A binder for this site on a GntR family transcriptional regulator from Bacillota faces mixed chemistry. Charged side chains on the helices need polar partners if they are to give up water, while the neighbouring strands offer greasy side chains and exposed backbone. The structures and binding outcomes here are all predictions, with no measured affinities behind them.

Target sequence: MFTIDVMSRVPVYEQLIKQVEDQVLKGIMKEGDKMPSVRSLSMELSTNPNTIQKAYMELDRRGILVSVPGKGSFISAEALKIVGNQSKEKLSDLKEIVRKLAYAGVSKSEITDMIEEVYKRI

Starting nanobody: QVQLQESGGGLVQAGGSLRLSCAASGSISDDTYMGWYRQAPGKQRELVAVIKRRVTLYADSVKGRFTISRDNAKNTVYLQMDSLRPEDTAVYYCNAWEYGPDGEQYWGQGTQVTVSS

A model of the two together, with the target as the first chain:
Amino acid sequence: MFTIDVMSRVPVYEQLIKQVEDQVLKGIMKEGDKMPSVRSLSMELSTNPNTIQKAYMELDRRGILVSVPGKGSFISAEALKIVGNQSKEKLSDLKEIVRKLAYAGVSKSEITDMIEEVYKRI
Amino acid sequence: QVQLQESGGGLVQAGGSLRLSCAASGSISDDTYMGWYRQAPGKQRELVAVIKRRVTLYADSVKGRFTISRDNAKNTVYLQMDSLRPEDTAVYYCNAWEYGPDGEQYWGQGTQVTVSS
Repeated sequence: MFTIDVMSRVPVYEQLIKQVEDQVLKGIMKEGDKMPSVRSLSMELSTNPNTIQKAYMELDRRGILVSVPGKGSFISAEALKIVGNQSKEKLSDLKEIVRKLAYAGVSKSEITDMIEEVYKRI
Repeated sequence: QVQLQESGGGLVQAGGSLRLSCAASGSISDDTYMGWYRQAPGKQRELVAVIKRRVTLYADSVKGRFTISRDNAKNTVYLQMDSLRPEDTAVYYCNAWEYGPDGEQYWGQGTQVTVSS
């Protein structure tokens, strides 16, 4: 399900792109899943179809969607890898946070336990 | 104008393999989708696999058995079909399109694949 925040400074089509990427990352949308039609989503969200089309074209350009004439747009086999790679830039930040925690006396096991808790909730 | 020519079809026993090729004449960009559809007697044409750059989509019925690949230098797309089953018997059509308002769709003439038990 998608939502639009009309109060946001983020353009509507970018809001849609982010929601698709988040759902792919979380495993809610998986390879081969069919996107709502441009018309159907435009009606559901009360949003100009051209805005929905713009979002779908950008997701296609990024390789997250595969657009098949007469059948619609589908989550690609590569979507999770693509979205996951976008998230990996955070590794440098994480390394620095862990370094600061270690200096503050947080043990390796405390950090490892927190990591395991996060992965359990995925 | 793009013309597509399939090759590599034939008769094979179940469990066997075939490799289909589709050569495109004319200008094909990296942003052009290329793919394969198939049509068995008495059935509607169904999508098998598509590729654009390195991005792919497979029908559930062929995942893990079929692999689509593309050689942009030769303007050729391939379908490696392994672990073939009698249910894979069909005419296989090469297809190309660009997503967008001005995109055109192109079709080959098809190549027969027959899988005997």

Numbering runs sequentially along each chain, without an antibody scheme. All three binding loops (CDR1, CDR2 and CDR3) touch the target at the outset. Mutations are always in the binder, and each variant is built on and compared with the reference, the best design so far.

## Variant 1

What happens with tyrosine in place of Lys52 and histidine in place of Val55? Predicted affinity falls, and the starting design remains the reference. In CDR2, lysine forms a salt bridge with target Asp60 and valine rests against target Gly63. The variant docks differently, with both new rings against target Met1 and histidine also engaging target Phe2. Losing the charge pair may help unseat the loop.

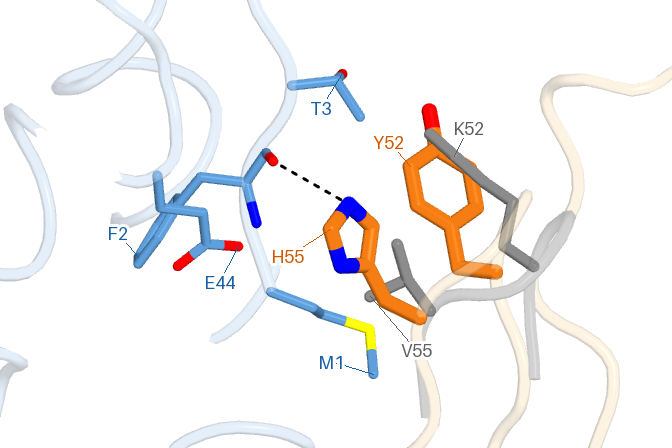
Tyrosine in place of Lys52 and histidine in place of Val55, with the old binder overlaid on the new pose: old side chains gray, new ones orange, and target residues, including Met1 and Phe2, blue. Only one of the repeated predictions is pictured each time, with dashes for its possible hydrogen bonds; only those that persist from model to model count as bonds in the text.

## Variant 2

What about histidine in place of Tyr33, arginine in place of Lys52 and proline in place of Gly100? The modelled interaction gets stronger, and this becomes the reference. In CDR1, histidine keeps tyrosine's hydrogen bond to target Asp60 but gives up target Val66 and Ser67. Arginine trades the salt bridge for hydrogen bonds to the backbone of target Asp60 and Arg61, and lies against the latter. Proline only grazes target Gln53 but may stiffen CDR3. Binder Leu47, Tyr99 and Pro101 also gain contacts, and no single mutation can take the credit.

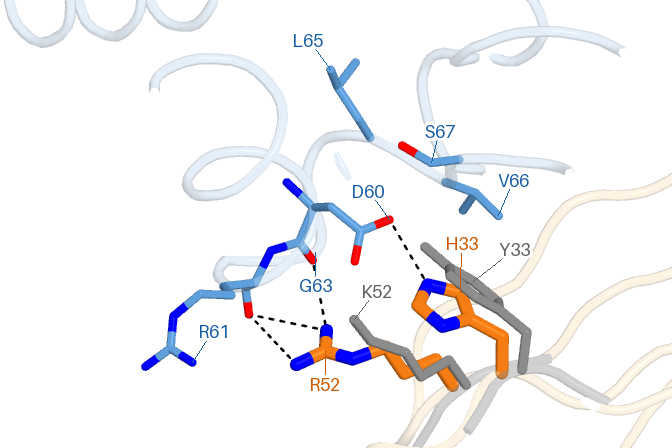
Histidine in place of Tyr33 and arginine in place of Lys52, with target Asp60, Arg61, Val66 and Ser67.

## Variant 3

How does CDR2 respond to tyrosine in place of Thr56? Predicted affinity is much lower, so threonine stays. Threonine pairs backbone to backbone with target Ala77 and hydrogen-bonds to target Glu78 through both backbone and side chain. Tyrosine keeps the Ala77 pairing but merely leans on Glu78, suggesting that ring packing is a poor substitute for those polar bonds.

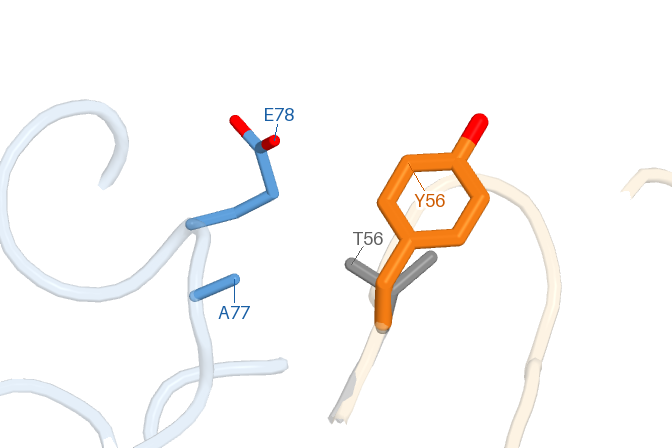
Tyrosine in place of Thr56, beside target Ala77 and Glu78.

## Variant 4

What follows from lysine in place of Arg52, tyrosine in place of Thr56 and proline in place of Leu57? Predicted affinity falls steeply, and none is kept. In the reference, leucine covers target Val66 and Phe74. The variant has no reliable docking arrangement, so its contacts are unknown, though it includes the tyrosine that is already costly alone.

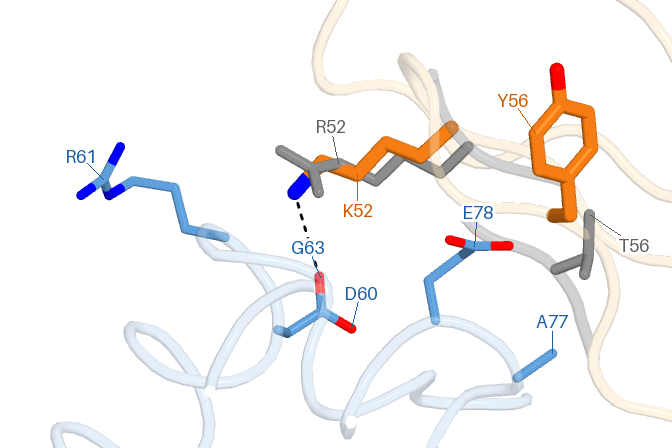
Lysine in place of Arg52 and tyrosine in place of Thr56, with target Asp60, Arg61, Ala77 and Glu78.

## Variant 5

What does tyrosine in place of Trp97 do in CDR3? Predicted affinity rises, making this the reference. Either ring hydrogen-bonds to the backbone of target Ser67 and touches target Pro69, but tyrosine lies against Ser67 where tryptophan meets target Val68. The gain belongs to this mutation alone, perhaps because the smaller ring seats its donor more comfortably along the strand.

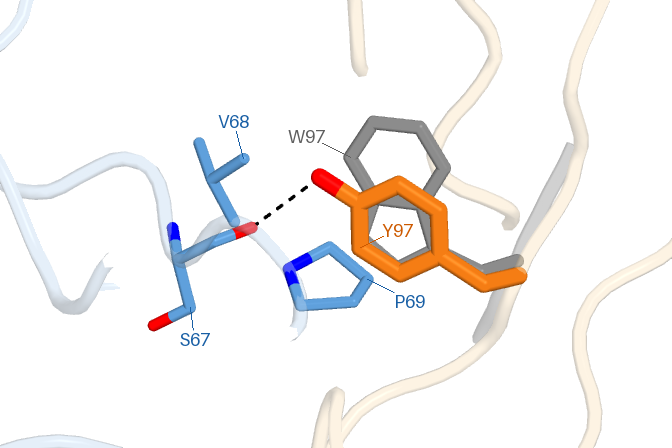
Tyrosine in place of Trp97, beside target Ser67, Val68 and Pro69.

## Variant 6

How does the binder fare with histidine in place of Val55, leucine in place of Thr56 and methionine in place of Leu57? The modelled interaction gets far weaker, and the reference stands. The original CDR2 stretch spans target Gly63, Val66, Phe74, Ala77 and Glu78. The variant cannot be placed with confidence, so blaming the missing threonine hydroxyl is only a guess.

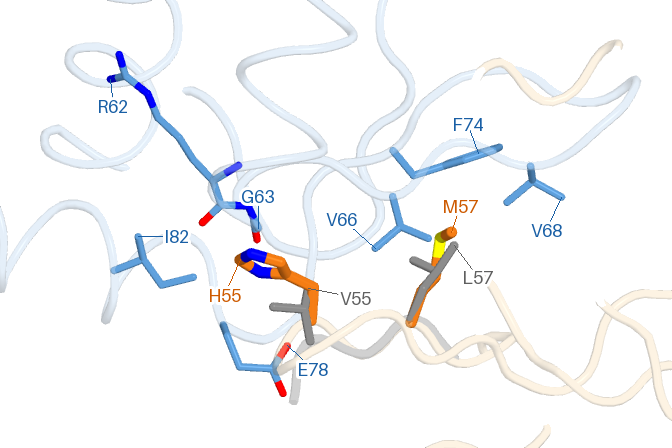
Histidine in place of Val55 and methionine in place of Leu57, overlaid on the earlier pose near target Gly63, Val66 and Phe74.

## Variant 7

What comes of arginine in place of Leu57 and leucine in place of Tyr99? Predicted affinity is far lower, and both are dropped. No dependable pose emerges. Plausibly, a charge suits target Val66 and Phe74 poorly, while leucine cannot reproduce tyrosine's hydrogen bonds to the backbone of target Gln53 and Met57.

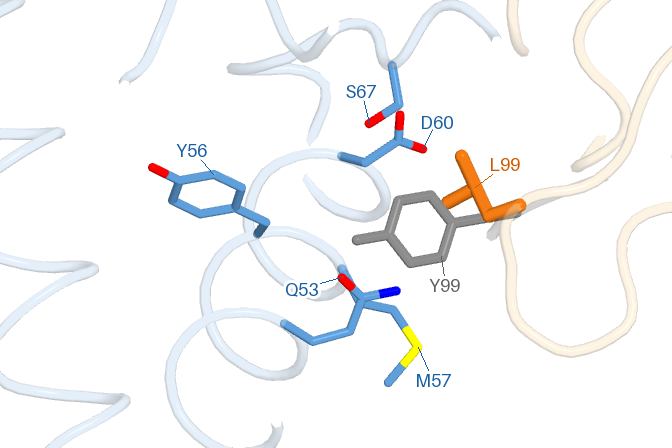
Leucine in place of Tyr99, overlaid on the earlier pose near target Gln53, Met57 and Asp60.

## Variant 8

What is the effect of alanine in place of both Arg54 and Val55? Predicted affinity is higher, and both mutations enter the reference. As before, binder position 54 only brushes target Glu78 and position 55 sits against target Gly63. Binder Thr56 gains packing against Glu78, while binder Lys63 loses its salt bridge to target Glu31. Smaller side chains may let CDR2 settle closer.

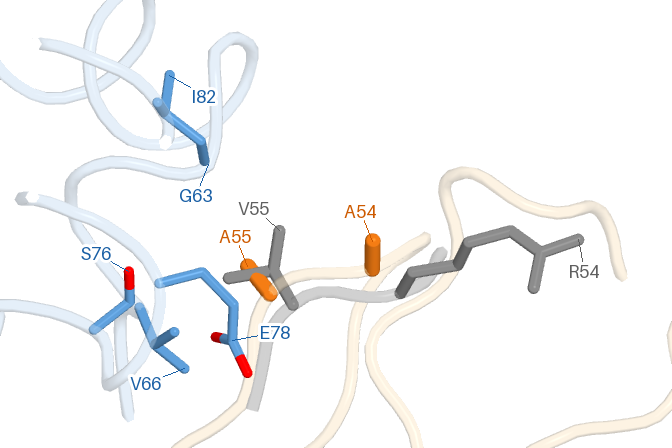
Alanine in place of Arg54 and Val55, near target Gly63, Ser76 and Glu78.

## Variant 9

What about tyrosine in place of both Thr56 and Pro100? The modelled interaction gets much weaker, so neither is retained. Binder Tyr56 hydrogen-bonds to target Glu78 this time, but its backbone bond to that residue is again missing. Binder Tyr100 reaches target Met57, yet binder Leu57, Tyr97 and Tyr99 each lose a contact, as though the added bulk disturbs both loops.

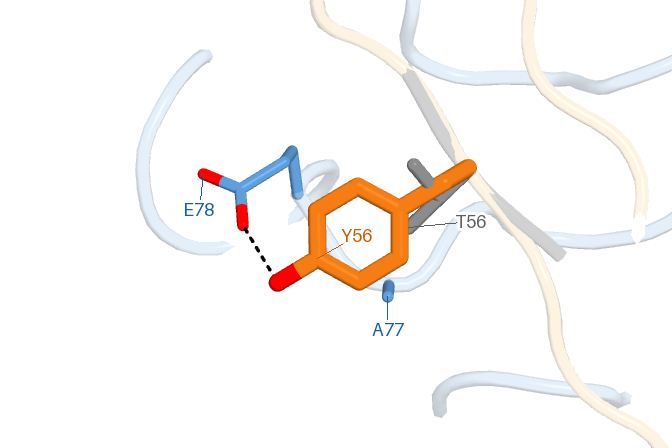
Tyrosine in place of Thr56, with target Ala77 and Glu78.

## Variant 10

Where do isoleucine in place of Leu57, phenylalanine in place of Tyr97 and leucine in place of Tyr99 lead? Predicted affinity falls sharply, leaving the reference unchanged. Isoleucine still covers target Val66 and Phe74. The CDR3 replacements lose their hydrogen bonds to target backbone, phenylalanine retaining only target Pro69 and leucine only target Asp60. That makes CDR3 the likelier source of the loss.

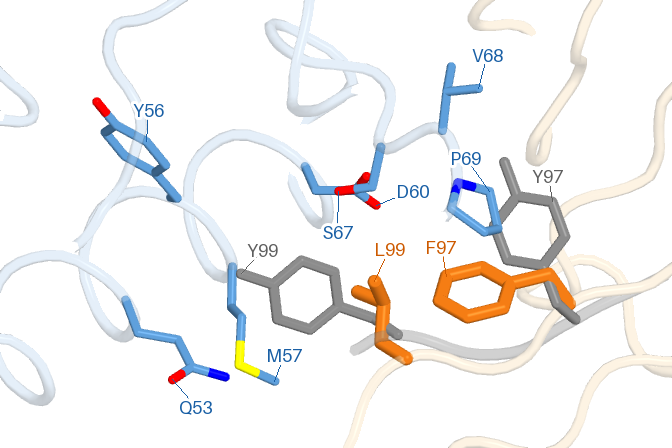
Phenylalanine in place of Tyr97 and leucine in place of Tyr99, with target Met57, Asp60, Ser67 and Pro69.

## Variant 11

What results from arginine in place of Thr56 and tryptophan in place of Gln105? Predicted affinity is lower, and neither carries forward. Arginine preserves the backbone bonds and forms a salt bridge with target Glu78, while tryptophan, like glutamine, touches target Pro69. However, binder Tyr99 loses its hydrogen bonds and binder Leu47 leaves target Val68, which may outweigh the new charge pair.

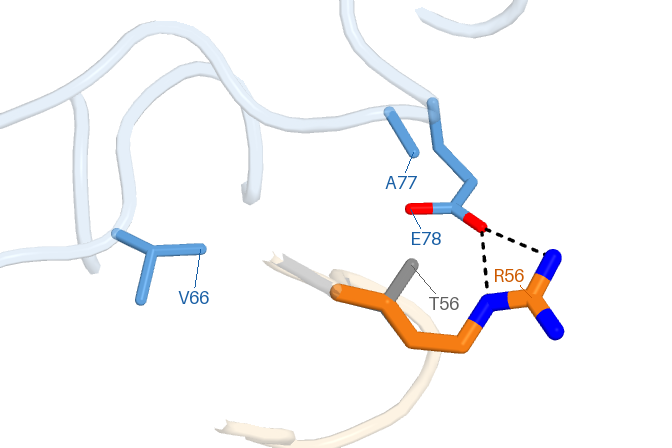
Arginine in place of Thr56, near target Val66, Ala77 and Glu78.

## Variant 12

How do tryptophan in place of Val50 and serine in place of Ala55 fare? The modelled interaction gets far weaker, and both are set aside. The original small residues meet target Val66 and Gly63, respectively. A bulky indole may crowd that surface, but the variant's position is too uncertain to tell.

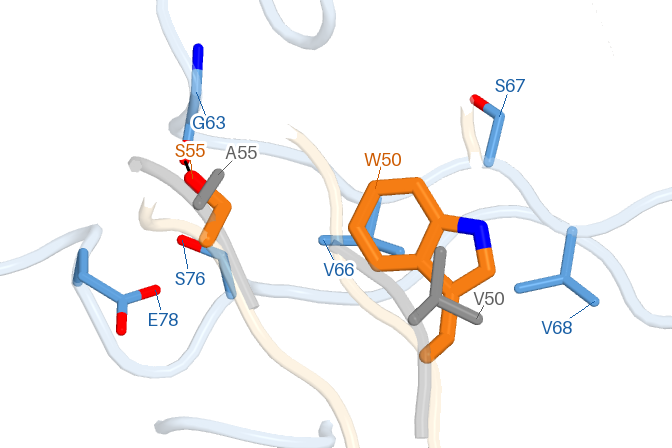
Tryptophan in place of Val50 and serine in place of Ala55, with target Gly63, Val66 and Val68.

## Variant 13

What happens with threonine in place of Ala54 and valine in place of Ala55? Predicted affinity falls, so the alanines stay. The glancing contact with target Glu78 and the packing against target Gly63 persist. Elsewhere, binder Arg52 loses a salt bridge that it makes to target Asp60 in the current reference, and binder Thr56 and Tyr99 also shed contacts. Branched side chains may shift the loop.

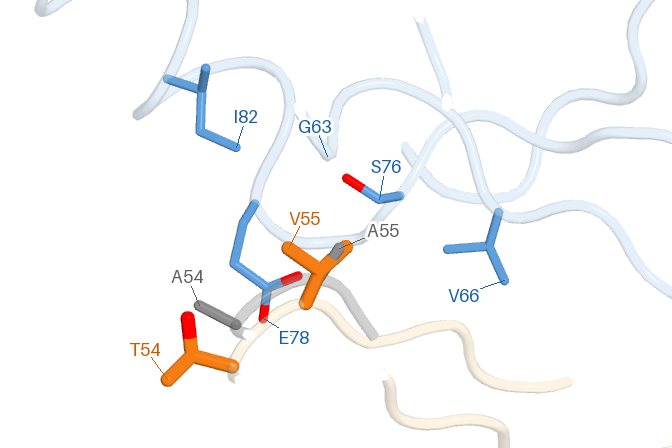
Threonine in place of Ala54 and valine in place of Ala55, near target Gly63 and Glu78.

## Variant 14

What about serine in place of His33, proline in place of Arg52 and methionine in place of Leu57? Predicted affinity is much lower, and the reference holds. The mutations replace the side chains that bond to target Asp60 and alter the cover over target Val66 and Phe74. Without a trustworthy pose, the contacts cannot explain the result.

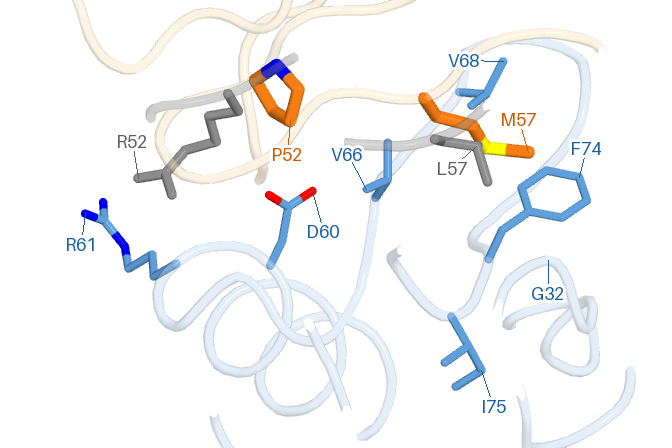
Proline in place of Arg52 and methionine in place of Leu57, with target Asp60, Arg61, Val66 and Phe74.

## Variant 15

What do tyrosine in place of His33, leucine in place of Met34 and valine in place of Ala55 bring? The modelled interaction gets weaker, and none is adopted. Tyrosine keeps the bond to target Asp60 and adds target Val66, valine still meets target Gly63, and binder position 34 has no lasting contact either way. Binder Val50 loses Val66 and binder Arg52 loses target Arg61, so the larger residues may displace their neighbours.

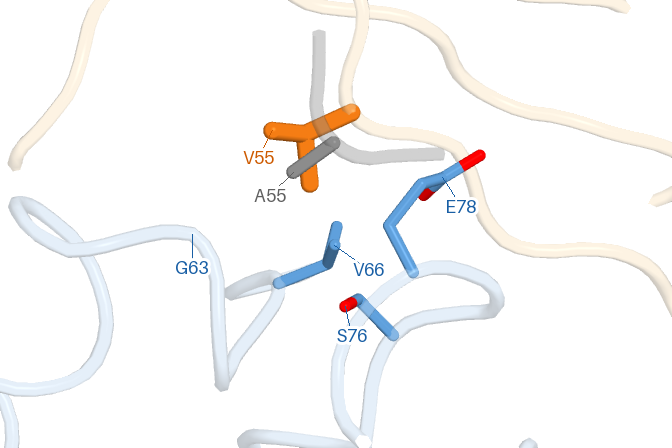
Valine in place of Ala55, near target Gly63 and Val66.

## Variant 16

How does CDR3 respond to phenylalanine in place of Tyr97 and glycine in place of Pro100? Predicted affinity falls, and the reference is retained. Lacking a hydroxyl, phenylalanine keeps target Pro69 but loses target Ser67. Glycine skims target Met57 where proline skims target Gln53, and binder Tyr99 loses its hydrogen bonds. Both the missing donor and a looser loop could contribute.

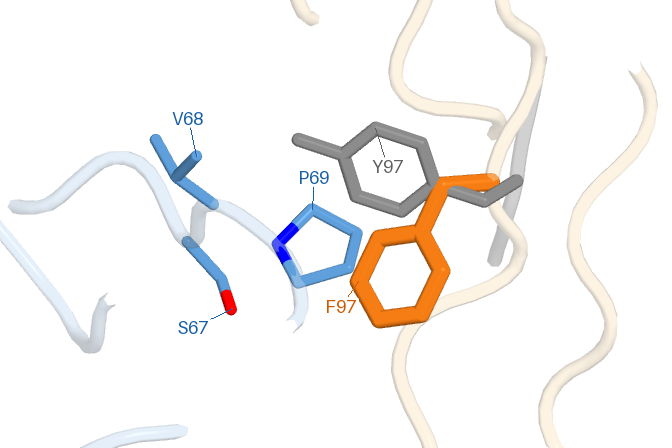
Phenylalanine in place of Tyr97, beside target Ser67, Val68 and Pro69.

## Variant 17

What follows from lysine in place of Arg52 and leucine in place of Tyr97? Predicted affinity is far lower, and both are discarded. The docking is unresolved, so only chemistry offers a clue: lysine keeps the charge but lacks arginine's broad hydrogen-bonding head for target Asp60 and Arg61, and leucine's side chain has no donor for target Ser67.

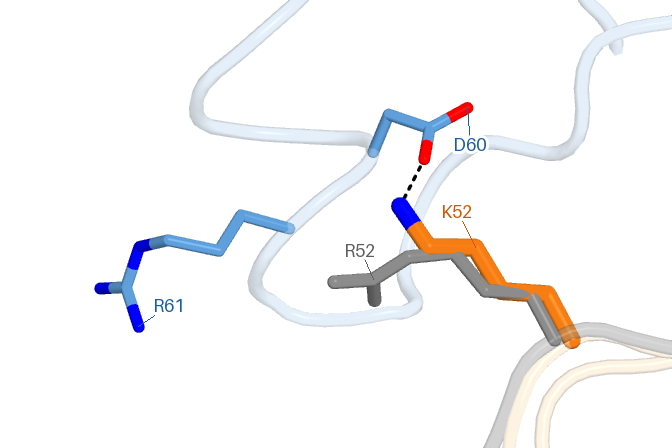
Lysine in place of Arg52, with target Asp60 and Arg61.

## Variant 18

What does arginine in place of Tyr99 do? The modelled interaction gets much weaker, so tyrosine stays. Tyrosine hydrogen-bonds to the backbone of target Gln53 and Met57 and nestles among target Tyr56, Met57, Asp60 and Ser67. Arginine finds no stable contact despite the nearby acid, and binder Tyr97 and Pro101 lose Ser67 too. The ring appears to anchor the surrounding loop.

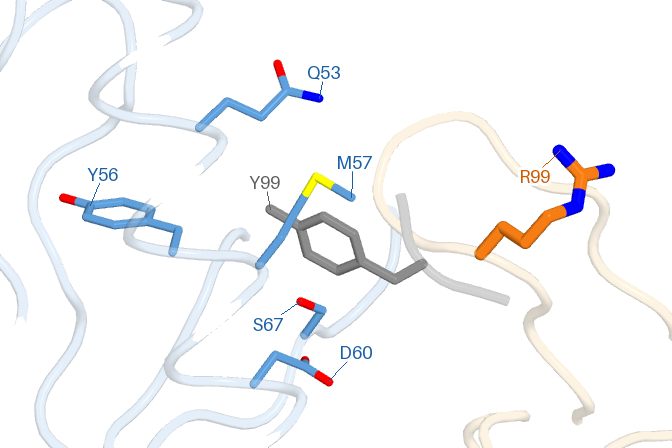
Arginine in place of Tyr99, with target Gln53, Tyr56, Met57, Asp60 and Ser67.

## What this target wants

The best design is variant 8, whose predicted affinity is far higher than the starting nanobody's and whose interface is modelled with confidence. Its mutations give the binder His33, Arg52, Ala54, Ala55, Tyr97 and Pro100.

Final sequence: QVQLQESGGGLVQAGGSLRLSCAASGSISDDTHMGWYRQAPGKQRELVAVIRRAATLYADSVKGRFTISRDNAKNTVYLQMDSLRPEDTAVYYCNAYEYPPDGEQYWGQGTQVTVSS

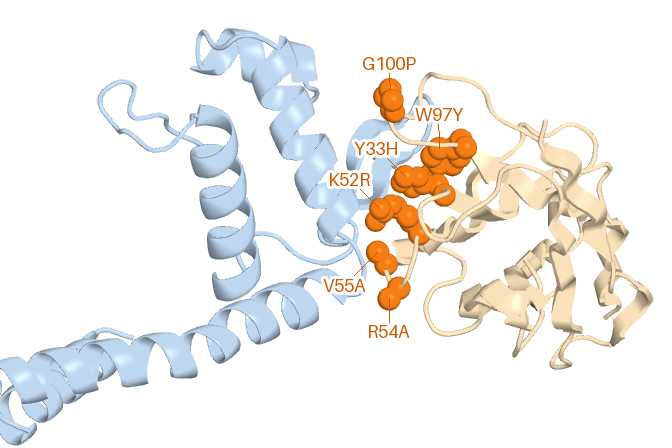
The whole final complex, with the target pale blue, the binder pale orange and side chains that differ from the start as orange spheres.

The predictions favor side chains that combine close packing with well-placed hydrogen bonds, often to target backbone. Single mutations give the clearest evidence, supporting binder Thr56 against target Ala77 and Glu78, binder Tyr97 along target Ser67 and Pro69, and binder Tyr99 against the helix bearing target Met57.

Less directly, combined mutations favor binder His33 and Arg52 as polar partners for target Asp60, small alanines at binder positions 54 and 55, and proline at 100. Binder Leu47, Val50 and Leu57 supply modestly sized hydrophobic cover for target Val66, Val68 and Phe74.

The predictions disfavor added bulk in CDR2 and removal of the CDR3 tyrosines or their hydroxyls. They also give little reason to chase a new salt bridge at the expense of contacts already in place.